The target is a putative 3-methyladenine DNA glycosylase from the Cyanobacteriota/Melainabacteria group: MPRSGPPVSKKALKPLPKGFFKQDTLAVARQLLGQWLVVPNADQGQPGIFEIVETEAYTQDDPSCHAFNGPKGRGAFLYESPGLAYVYLIYGMYHCLNVVTEPHGRGGAVLFRALAPVWYPGLAVDALTPKTAPAVLRTHGPGRLCKALGITKAGHHGIDLTSSKAPMFLAQSSAGSVPDGQIVVATRIGISKAQDWPWRFYVRQNPWVSVP

The starting binder is a nanobody (VHH) of 125 residues: EVQLVESGGGLVQAGGSLRLFCAASGFTFSDYNMAWLRQAPGKRREWVAYIFSQGFIFYADSVRDRFTISRDNAKNTVSLQMNSLKPEDTAIYFCAARSATQRGTILTMSDYSHWGQGTQVTVSS

Predicted starting complex, target first:
């Protein structure tokens, strides 16, 4: 009979503080690269850990942002407390995970587009690529990562990504944010307005990035 | 000169315990995450336990609840307490270091820059 019990770790992972998410949205989008997304109960109380490798920024002055016309409809959520998860279903097909940014009353969010695995329970393979990885680790794209990690609107919308008690949270990585010289700045993908704005950020030469 | 020196291996009966030690020198120990790996005869080297420089810990499923990794940054040591040993735990056990700034999965062997020579653990039935 397999044992179940408390984690054997001596120290808990440190969530990113709410103050991190009160910053300018573009700063948050860049500084999230290299930090961790943690699934605390990935398998029988053991955590899964992923590095954030691709993000996009969306602000209230952006015609592609749900907050563009002020705090109305689903866009109202982006004016709420920074650090909350904003999850929605797109094209009837897949979910997108965002974190709310900037102080209450200012609309902003960062979309997570790709994650690279750091650790996952039961993982025994030496060399992973996005195409050969088990389904739970196929996190190279905004819809893919939500499918792989079981992220849904019903399960995750509105959770506090700064709380280690949440089913998913954002944490300080051992290496910290990726240095600016390692960040590629690009245009965003899958939008119909503001298509030339350079508000997509990803880790240079990382194979888990969805579109280099 | 960078060194990782393992000790504490030996022969033990099934159900017994051993404690492995790894002494590190020649690098800034607190800048590294530390791991134990093992290699049984005719098998590939496999990851056993990993401890971040700040103390957060992971274990392979096969050793979870039986093995305990710890580190002492003041003494530049990492240890592995191995309880309830089984014959399938028989292997050469290696201490290894991975820079705390290294990114990617902790299972990528080429990311470990410093390795010990290994210590033999033999568990008899």
């Amino acid at each position: 009979m397999p044992r179940s019990g408390p984690p054997v770790s001596k120290k808990a992972l440190k969530p990113l503080p709410k103050g991190f998410f009160k910053q300018d949205t573009l700063a948050v989008a860049r500084q999230l690269l290299g930090q961790w997304l943690v699934v605390p109960n990935a398998d029988q109380g053991q955590p899964g850990i992923f590095e954030i490798v691709e993000t996009e920024a969306y602000t209230q002055d952006d015609p592609s942002c749900h907050a563009f016309n002020g705090p109305k409809g689903r866009g109202a959520f982006l004016y709420e407390s920074p650090g909350l998860a904003y999850v929605y279903l797109i094209y009837g097909m897949y979910h997108c995970l965002n974190v709310v940014t900037e102080p209450h009353g200012r609309g902003g969010a960062v979309l997570f587009r790709a994650l690279a695995p750091v650790w996952y329970p039961g993982l025994a393979v030496d060399a992973l690529t996005p195409k050969t990885a088990p389904a739970v680790l196929r996190t190279h794209g905004p819809g893919r990562l939500c499918k792989a990690l079981g992220i849904t609107k019903a399960g995750h919308h509105g959770i506090d990504l700064t709380s280690s008690k949440a089913p998913m949270f954002l944490a300080q990585s051992s290496a910290g944010s990726v240095p600016d010289g390692q960040i590629v700045v690009a245009t965003r993908i899958g939008i119909s307005k503001a298509q030339d704005w350079p508000w997509r950020f990803y880790v240079r030469q990382n194979p888990w990035v969805s579109v280099p | 000169e960078v060194q990782l020196v393992e000790s504490g291996g030996g022969l033990v009966q099934a159900g017994g315990s051993l404690r492995l030690f790894c002494a590190a020198s020649g690098f800034t120990f607190s800048d590294y995450n530390m791991a134990w790996l093992r290699q049984a005869p005719g098998k590939r080297r496999e990851w056993v336990a990993y401890i971040f420089s700040q103390g957060f810990i992971f274990y392979a499923d096969s050793v979870r609840d039986r093995f305990t990794i710890s580190r002492d940054n003041a003494k530049n040591t990492v240890s592995l307490q191995m309880n309830s040993l089984k014959p399938e735990d028989t292997a050469i056990y290696f201490c290894a270091a991975r820079s705390a700034t290294q990114r990617g999965t902790i299972l990528t062997m080429s990311d470990y820059s410093h390795w010990g020579q290994g210590t033999q653990v033999t568990v008899s039935s």

The site combines hydrophobic strand residues of the target, including W36, I49 and P117 to W119, with the acidic E51 and loops around L13, Q46, L123 and A175. The nanobody approaches mainly through its CDR2 and CDR3 loops, with some framework contact. Numbering runs sequentially along each chain and follows no antibody scheme. All structures and binding effects described here are computed, and none has been measured.

## G to L at position 104

Replacing G with L at position 104 in CDR3 is expected to reduce affinity sharply. The glycine only grazes target E51, P117 and V118, and the mutant has no reliable bound model. Leucine may need more room than is available, or the loop may depend on glycine's backbone freedom. The start remains the working design.

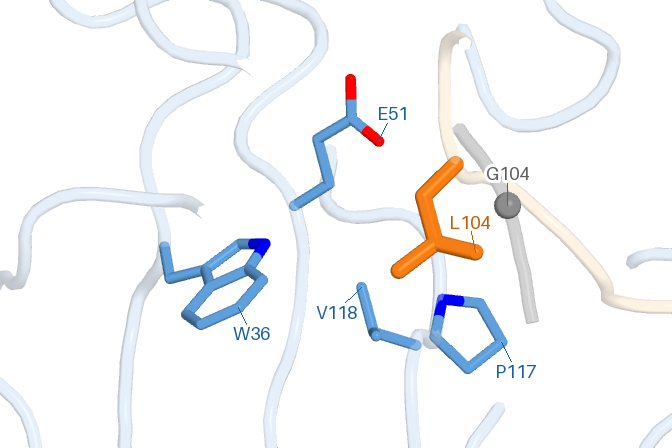
G to L at position 104, laid onto the earlier pose, with the old residue gray, the new one orange and target W36, E51, P117 and V118 blue. Only one of the repeated predictions is pictured each time, with dashes for its possible hydrogen bonds; some don't hold up in repeat predictions, and the text doesn't count them.

## F to L at position 58

With F changed to L at position 58 in CDR2, predicted affinity is higher. Both side chains rest against target I49 and W119, so the smaller leucine may simply fit this hydrophobic patch better. Elsewhere, binder A100 gains a backbone hydrogen bond with target A175, and binder L107 exchanges contact with target W119 for D126. The edit is carried forward.

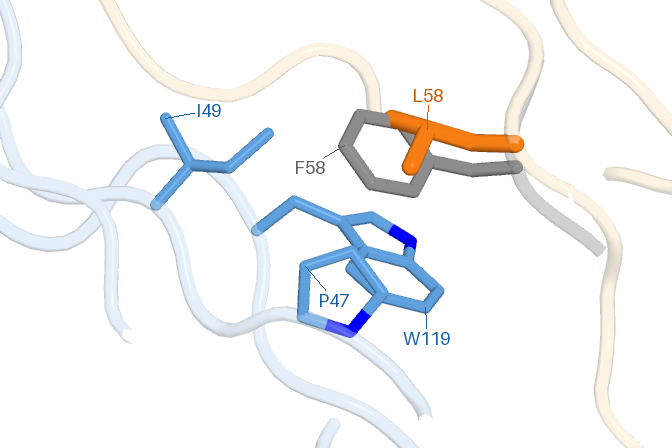
F to L at position 58, beside target P47, I49 and W119.

## F to M at position 56

The mutant with F to M at position 56 in CDR2 underperforms in silico by a wide margin. Phenylalanine lies against target A12, L13 and I49, whereas methionine keeps L13 and I49 but trades A12 for W36. Binder R64 also gains a hydrogen bond to the backbone of target D43. A flexible chain seems a poor substitute for a flat, rigid ring here, and F56 stays.

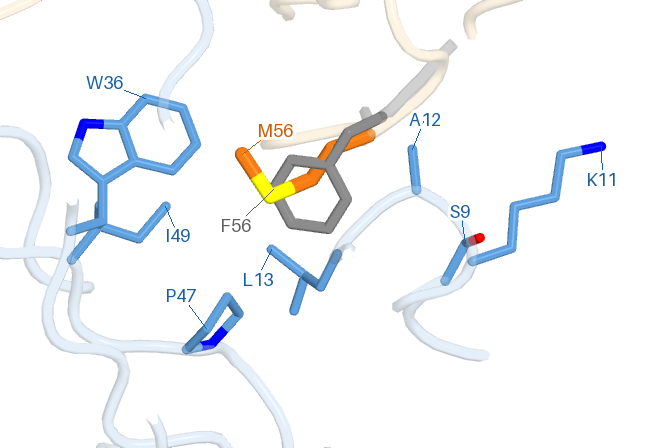
F to M at position 56, among target A12, L13, W36 and I49.

## N to Y at position 33 and R to Y at position 103

Together, N to Y at position 33 in CDR1 and R to Y at position 103 in CDR3 make predicted affinity far lower. Binder N33 only brushes target S174. Binder R103, however, forms a salt bridge with target E51, hydrogen bonds to the backbone of A175, G176 and S177, and leans on A175 and V178. The mutant cannot be placed with confidence. Loss of the arginine is a plausible cause, though this pair cannot apportion the effect. Neither edit is kept.

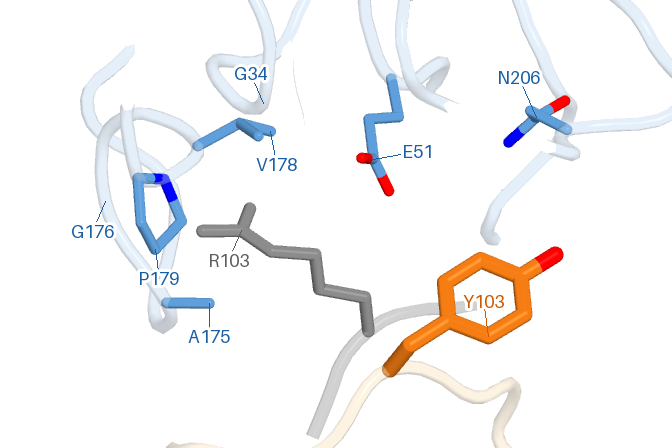
R to Y at position 103, laid onto the earlier pose near target E51, A175, G176 and V178.

## R to L at position 103

On its own, R to L at position 103 is expected to reduce affinity greatly. Again no dependable complex emerges. Leucine is nonpolar, like the stem of arginine, but can neither pair with target E51 nor donate side-chain hydrogen bonds to the A175 to S177 loop. These polar contacts probably anchor CDR3, and R103 is retained.

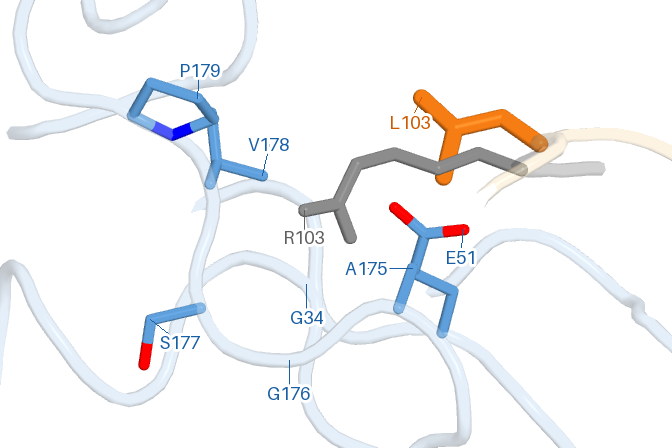
R to L at position 103, laid onto the earlier pose near target E51 and A175 to P179.

## I to L at position 106

Changing I to L at position 106 in CDR3 gives a mutant that outperforms the working design in silico. In that design, isoleucine contacts target W119. Leucine keeps this contact, adds one with V118 and makes a backbone hydrogen bond to it, a bond also seen in the start. Binder T105 meanwhile loses its hydrogen bond to V118. Moving the side-chain branch away from the backbone may let the loop settle against the target strand. L106 joins the working design.

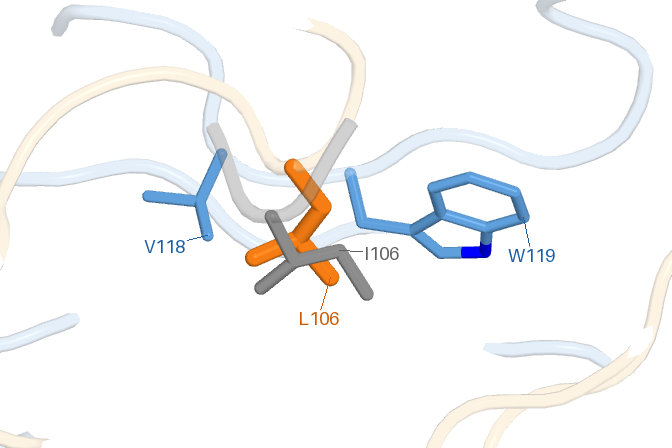
I to L at position 106, against target V118 and W119.

## M to R at position 109

Predicted affinity is lower after M to R at position 109 in CDR3. Methionine skims target D126, and arginine finds no lasting partner despite that nearby negative charge. Instead, binder R44 pairs with D126, and binder T105 gains hydrogen bonds to the target backbone. In CDR2, I57 loses contact with target S9, and L58 with target P47 and I49. These losses may outweigh the polar gains, and the edit is dropped.

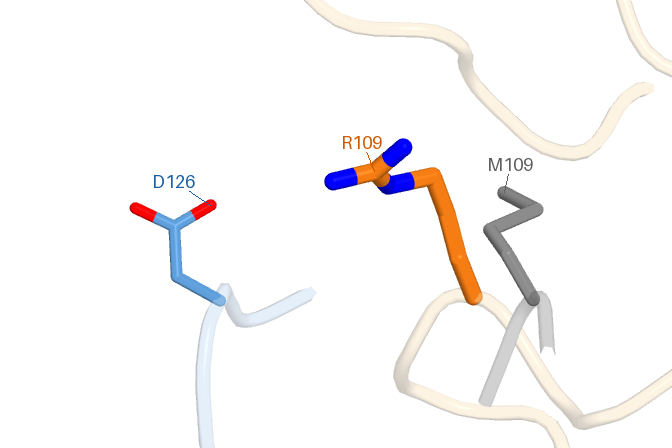
M to R at position 109, near target D126.

## G to K at position 55

G to K at position 55 in CDR2 is expected to reduce affinity steeply. The glycine backbone hydrogen bonds to target S9, while the lysine mutant has no convincing bound arrangement. A long, charged chain may crowd the target loop bearing K10 and K11, or strain the binder's own turn. The glycine stays.

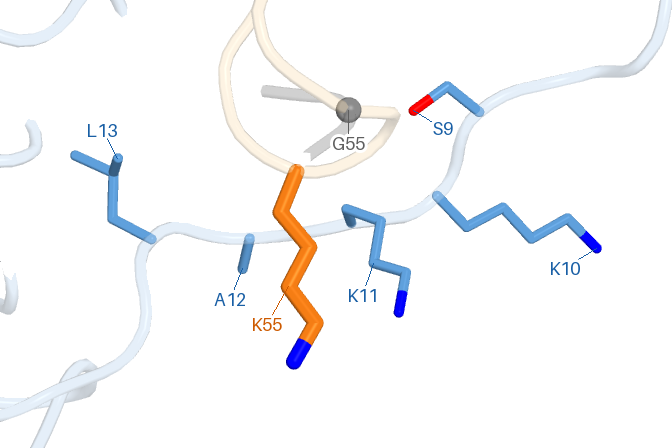
G to K at position 55, laid onto the earlier pose beside target S9 to L13.

## N to D at position 33 and M to R at position 109

Combining N to D at position 33 with M to R at position 109 leaves predicted affinity essentially unchanged. Binder D33 has no steady contact where asparagine grazed target S174, but R109 now forms a salt bridge with target D126. Binder D61 gains a hydrogen bond to target Q46, and binder A100 loses one to S174. Since R109 alone underperforms in silico, D33 appears to offset it, by a route the contacts do not reveal. The pair is not adopted.

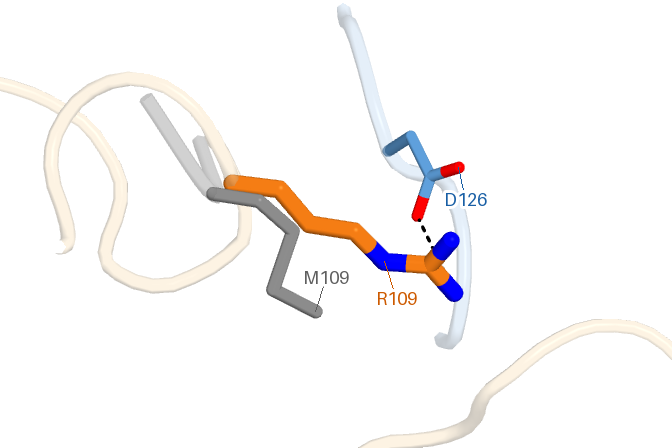
M to R at position 109 in the double mutant, with target D126.

## F to S at position 56

When F becomes S at position 56, predicted affinity is much lower. In the working design, the ring covers target A12, L13 and P47. Serine hydrogen bonds to the backbone of A12 and still touches L13, but does not reach P47. Amid some gains elsewhere, binder R103 and L107 lose packing against target E51 and L123, respectively. As with methionine, the result suggests that this patch favors the broad aromatic surface. F56 is kept.

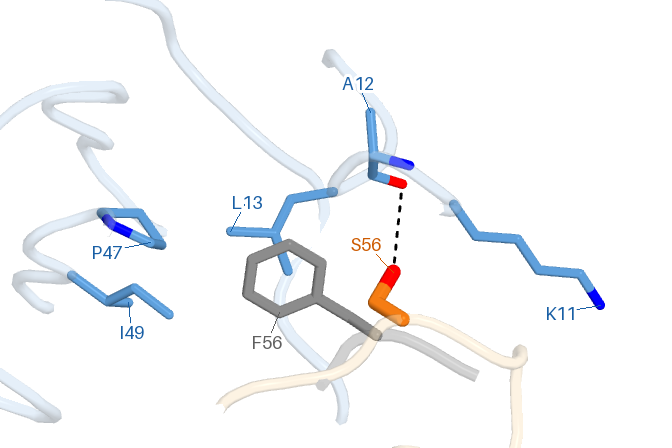
F to S at position 56, beside target A12, L13 and P47.

## Q to Y at position 54 and G to R at position 104

The mutant carrying Q to Y at position 54 in CDR2 and G to R at position 104 underperforms heavily in silico. Both original residues make only glancing contact, Q54 with target K11 and L13, and G104 with target E51, P117 and V118. No trustworthy pose is found with the larger residues. This fits a need for glycine at 104, although the tyrosine's share is unknown. Both edits are set aside.

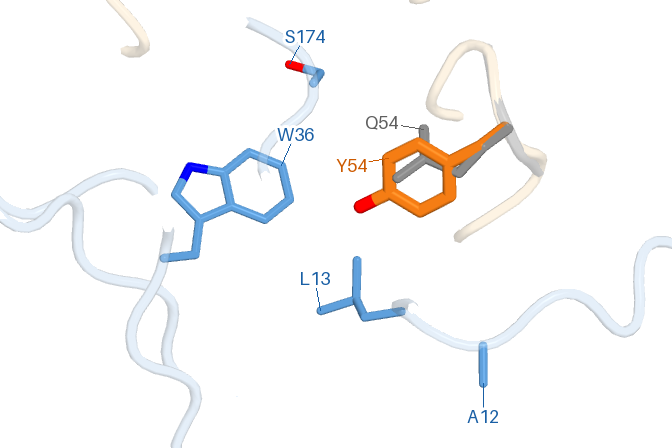
Q to Y at position 54, laid onto the earlier pose near target A12, L13, W36 and S174.

## N to D at position 33 and T to L at position 105

N to D at position 33, paired with T to L at position 105 in CDR3, is expected to enhance affinity. Threonine sits against target P117, and leucine extends across both P117 and V118. Binder D33 again has no stable target contact, and binder A100 loses its hydrogen bond to target S174. Wider hydrophobic coverage is a reasonable explanation, but neither edit is tested alone. Both enter the working design.

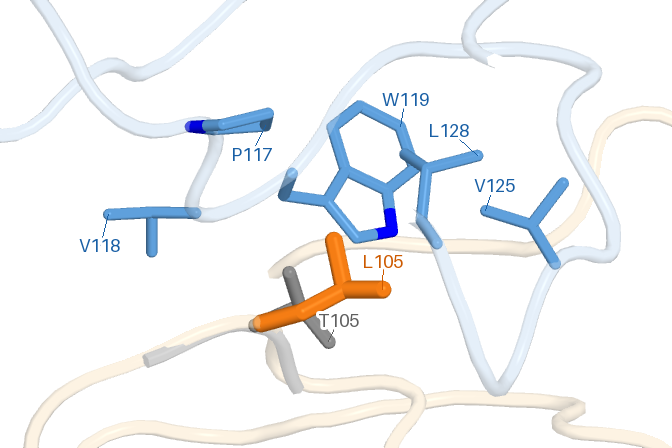
T to L at position 105, with target P117, V118, W119 and V125.

## F to S at position 52

Predicted affinity is far lower with F to S at position 52 in CDR2. The phenylalanine meets the indole ring of target W36, whereas serine merely grazes S174. Binder F56 and Y59 gain contacts, but R103 and L107 lose packing against target E51 and A124, respectively. Uncovering W36 probably accounts for much of the loss, and F52 remains.

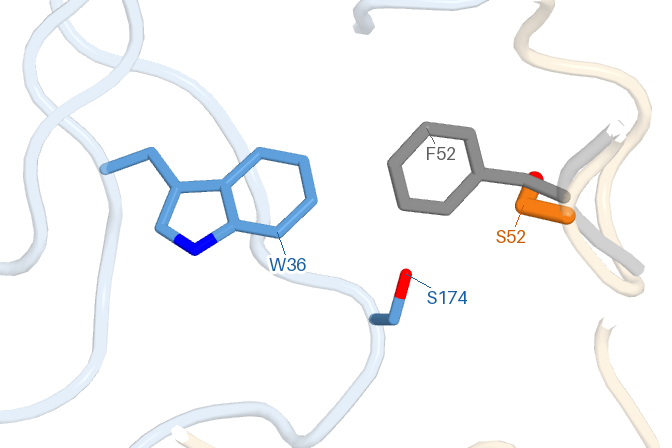
F to S at position 52, near target W36 and S174.

## G to W at position 55 and G to I at position 104

Introducing G to W at position 55 and G to I at position 104 is expected to reduce affinity severely. Binder G55 lightly touches target S9 to K11, and G104 lies by target E51, P117 and V118. The mutant yields no credible complex. Each position has already resisted another large residue, so either edit could be responsible. Both glycines are retained.

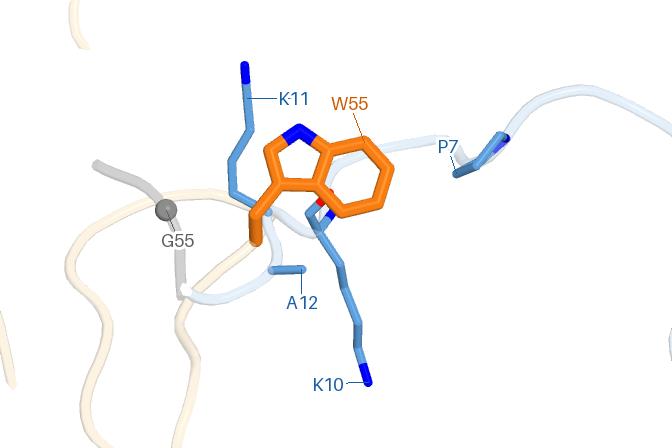
G to W at position 55, laid onto the earlier pose beside target P7, K10, K11 and A12.

## T to V at position 101

T to V at position 101 in CDR3 makes little difference to predicted affinity. Threonine is in marginal contact with target A175, and the similarly shaped but nonpolar valine sits more closely against it. The added contact is apparently too modest to matter, and the working design keeps T101.

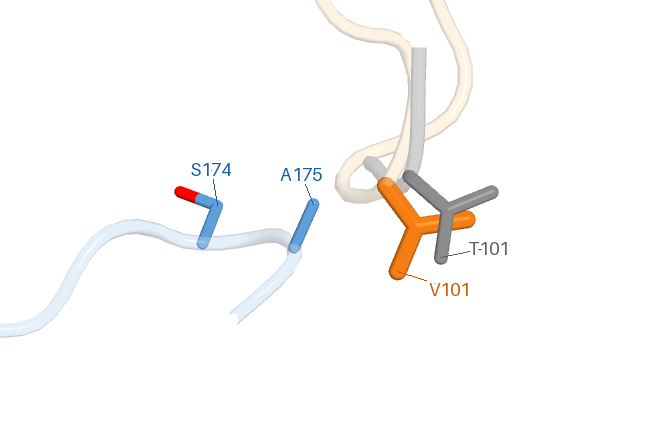
T to V at position 101, next to target S174 and A175.

## T to V at position 108

The mutant with T to V at position 108 in CDR3 roughly matches the working design in silico. Either residue only skirts target D126, which suggests that the hydroxyl group contributes little at this edge of the interface. The edit is not carried forward.

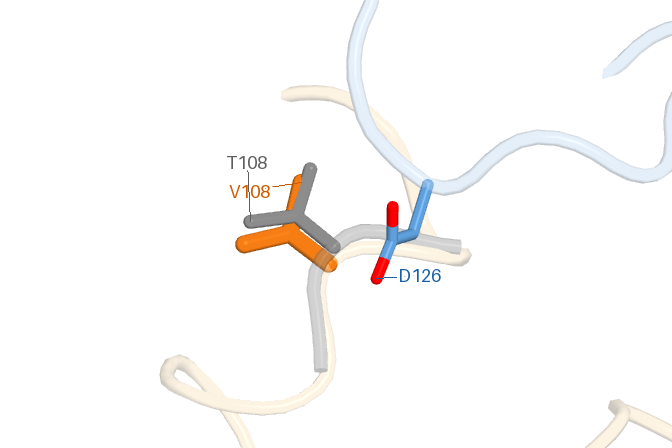
T to V at position 108, near target D126.

## G to S at position 104

With G to S at position 104, predicted affinity is lower. Of the glycine's light contacts with target E51, P117 and V118, serine retains only V118. The penalty is milder than for leucine, consistent with a tight space or a backbone shape that tolerates even a small side chain poorly. G104 stays.

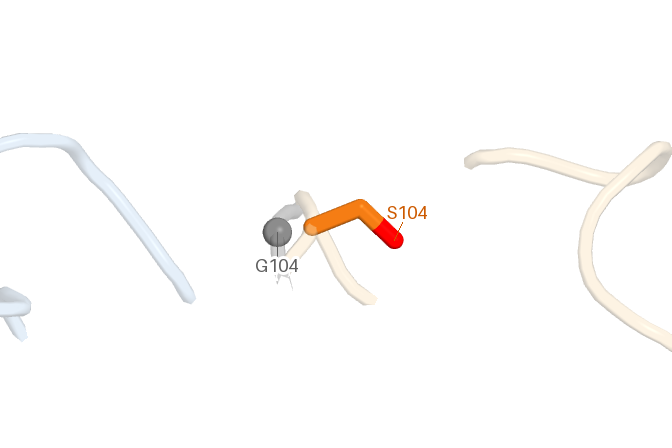
G to S at position 104, with no target residue close enough to be drawn.

## The resulting design

The best design overall carries N to D at position 33, F to L at position 58, T to L at position 105 and I to L at position 106. Its predicted affinity is far higher than that of the start, and its interface is modelled with confidence.

Its sequence is: EVQLVESGGGLVQAGGSLRLFCAASGFTFSDYDMAWLRQAPGKRREWVAYIFSQGFILYADSVRDRFTISRDNAKNTVSLQMNSLKPEDTAIYFCAARSATQRGLLLTMSDYSHWGQGTQVTVSS

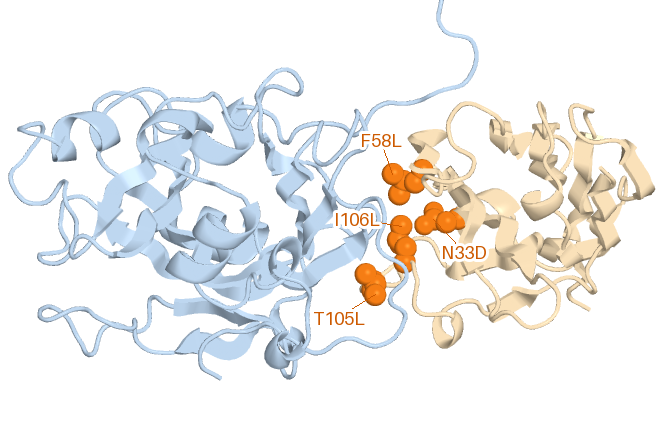
The whole final complex, with the target pale blue, the binder pale orange and the side chains that differ from the start as orange spheres.

## What the target favors

The predictions favor a polar anchor flanked by hydrophobic contacts. The anchor is arginine at binder position 103, paired with target E51 and hydrogen bonded to the backbone of G34 and A175 to S177. Beside it, leucines at 105 and 106 cover the target strand from P117 to W119, although L105 is supported only in combination with D33. Binder L107, never varied, continues this surface onto target L123 to V125.

In CDR2, the models prefer aromatic rings at 52, against target W36, and at 56, against target A12, L13 and P47. Leucine is preferred to phenylalanine at 58, among target P47, I49 and W119. Framework residues W47, D61 and R64 add contacts whose importance is untested.

The predictions argue against replacing R103, removing either CDR2 ring or adding side chains at the glycines 55 and 104, however lightly these touch the target. Valine at 101 or 108 and arginine at 109 bring no expected gain, and new polar contacts do not appear to repay the loss of hydrophobic packing.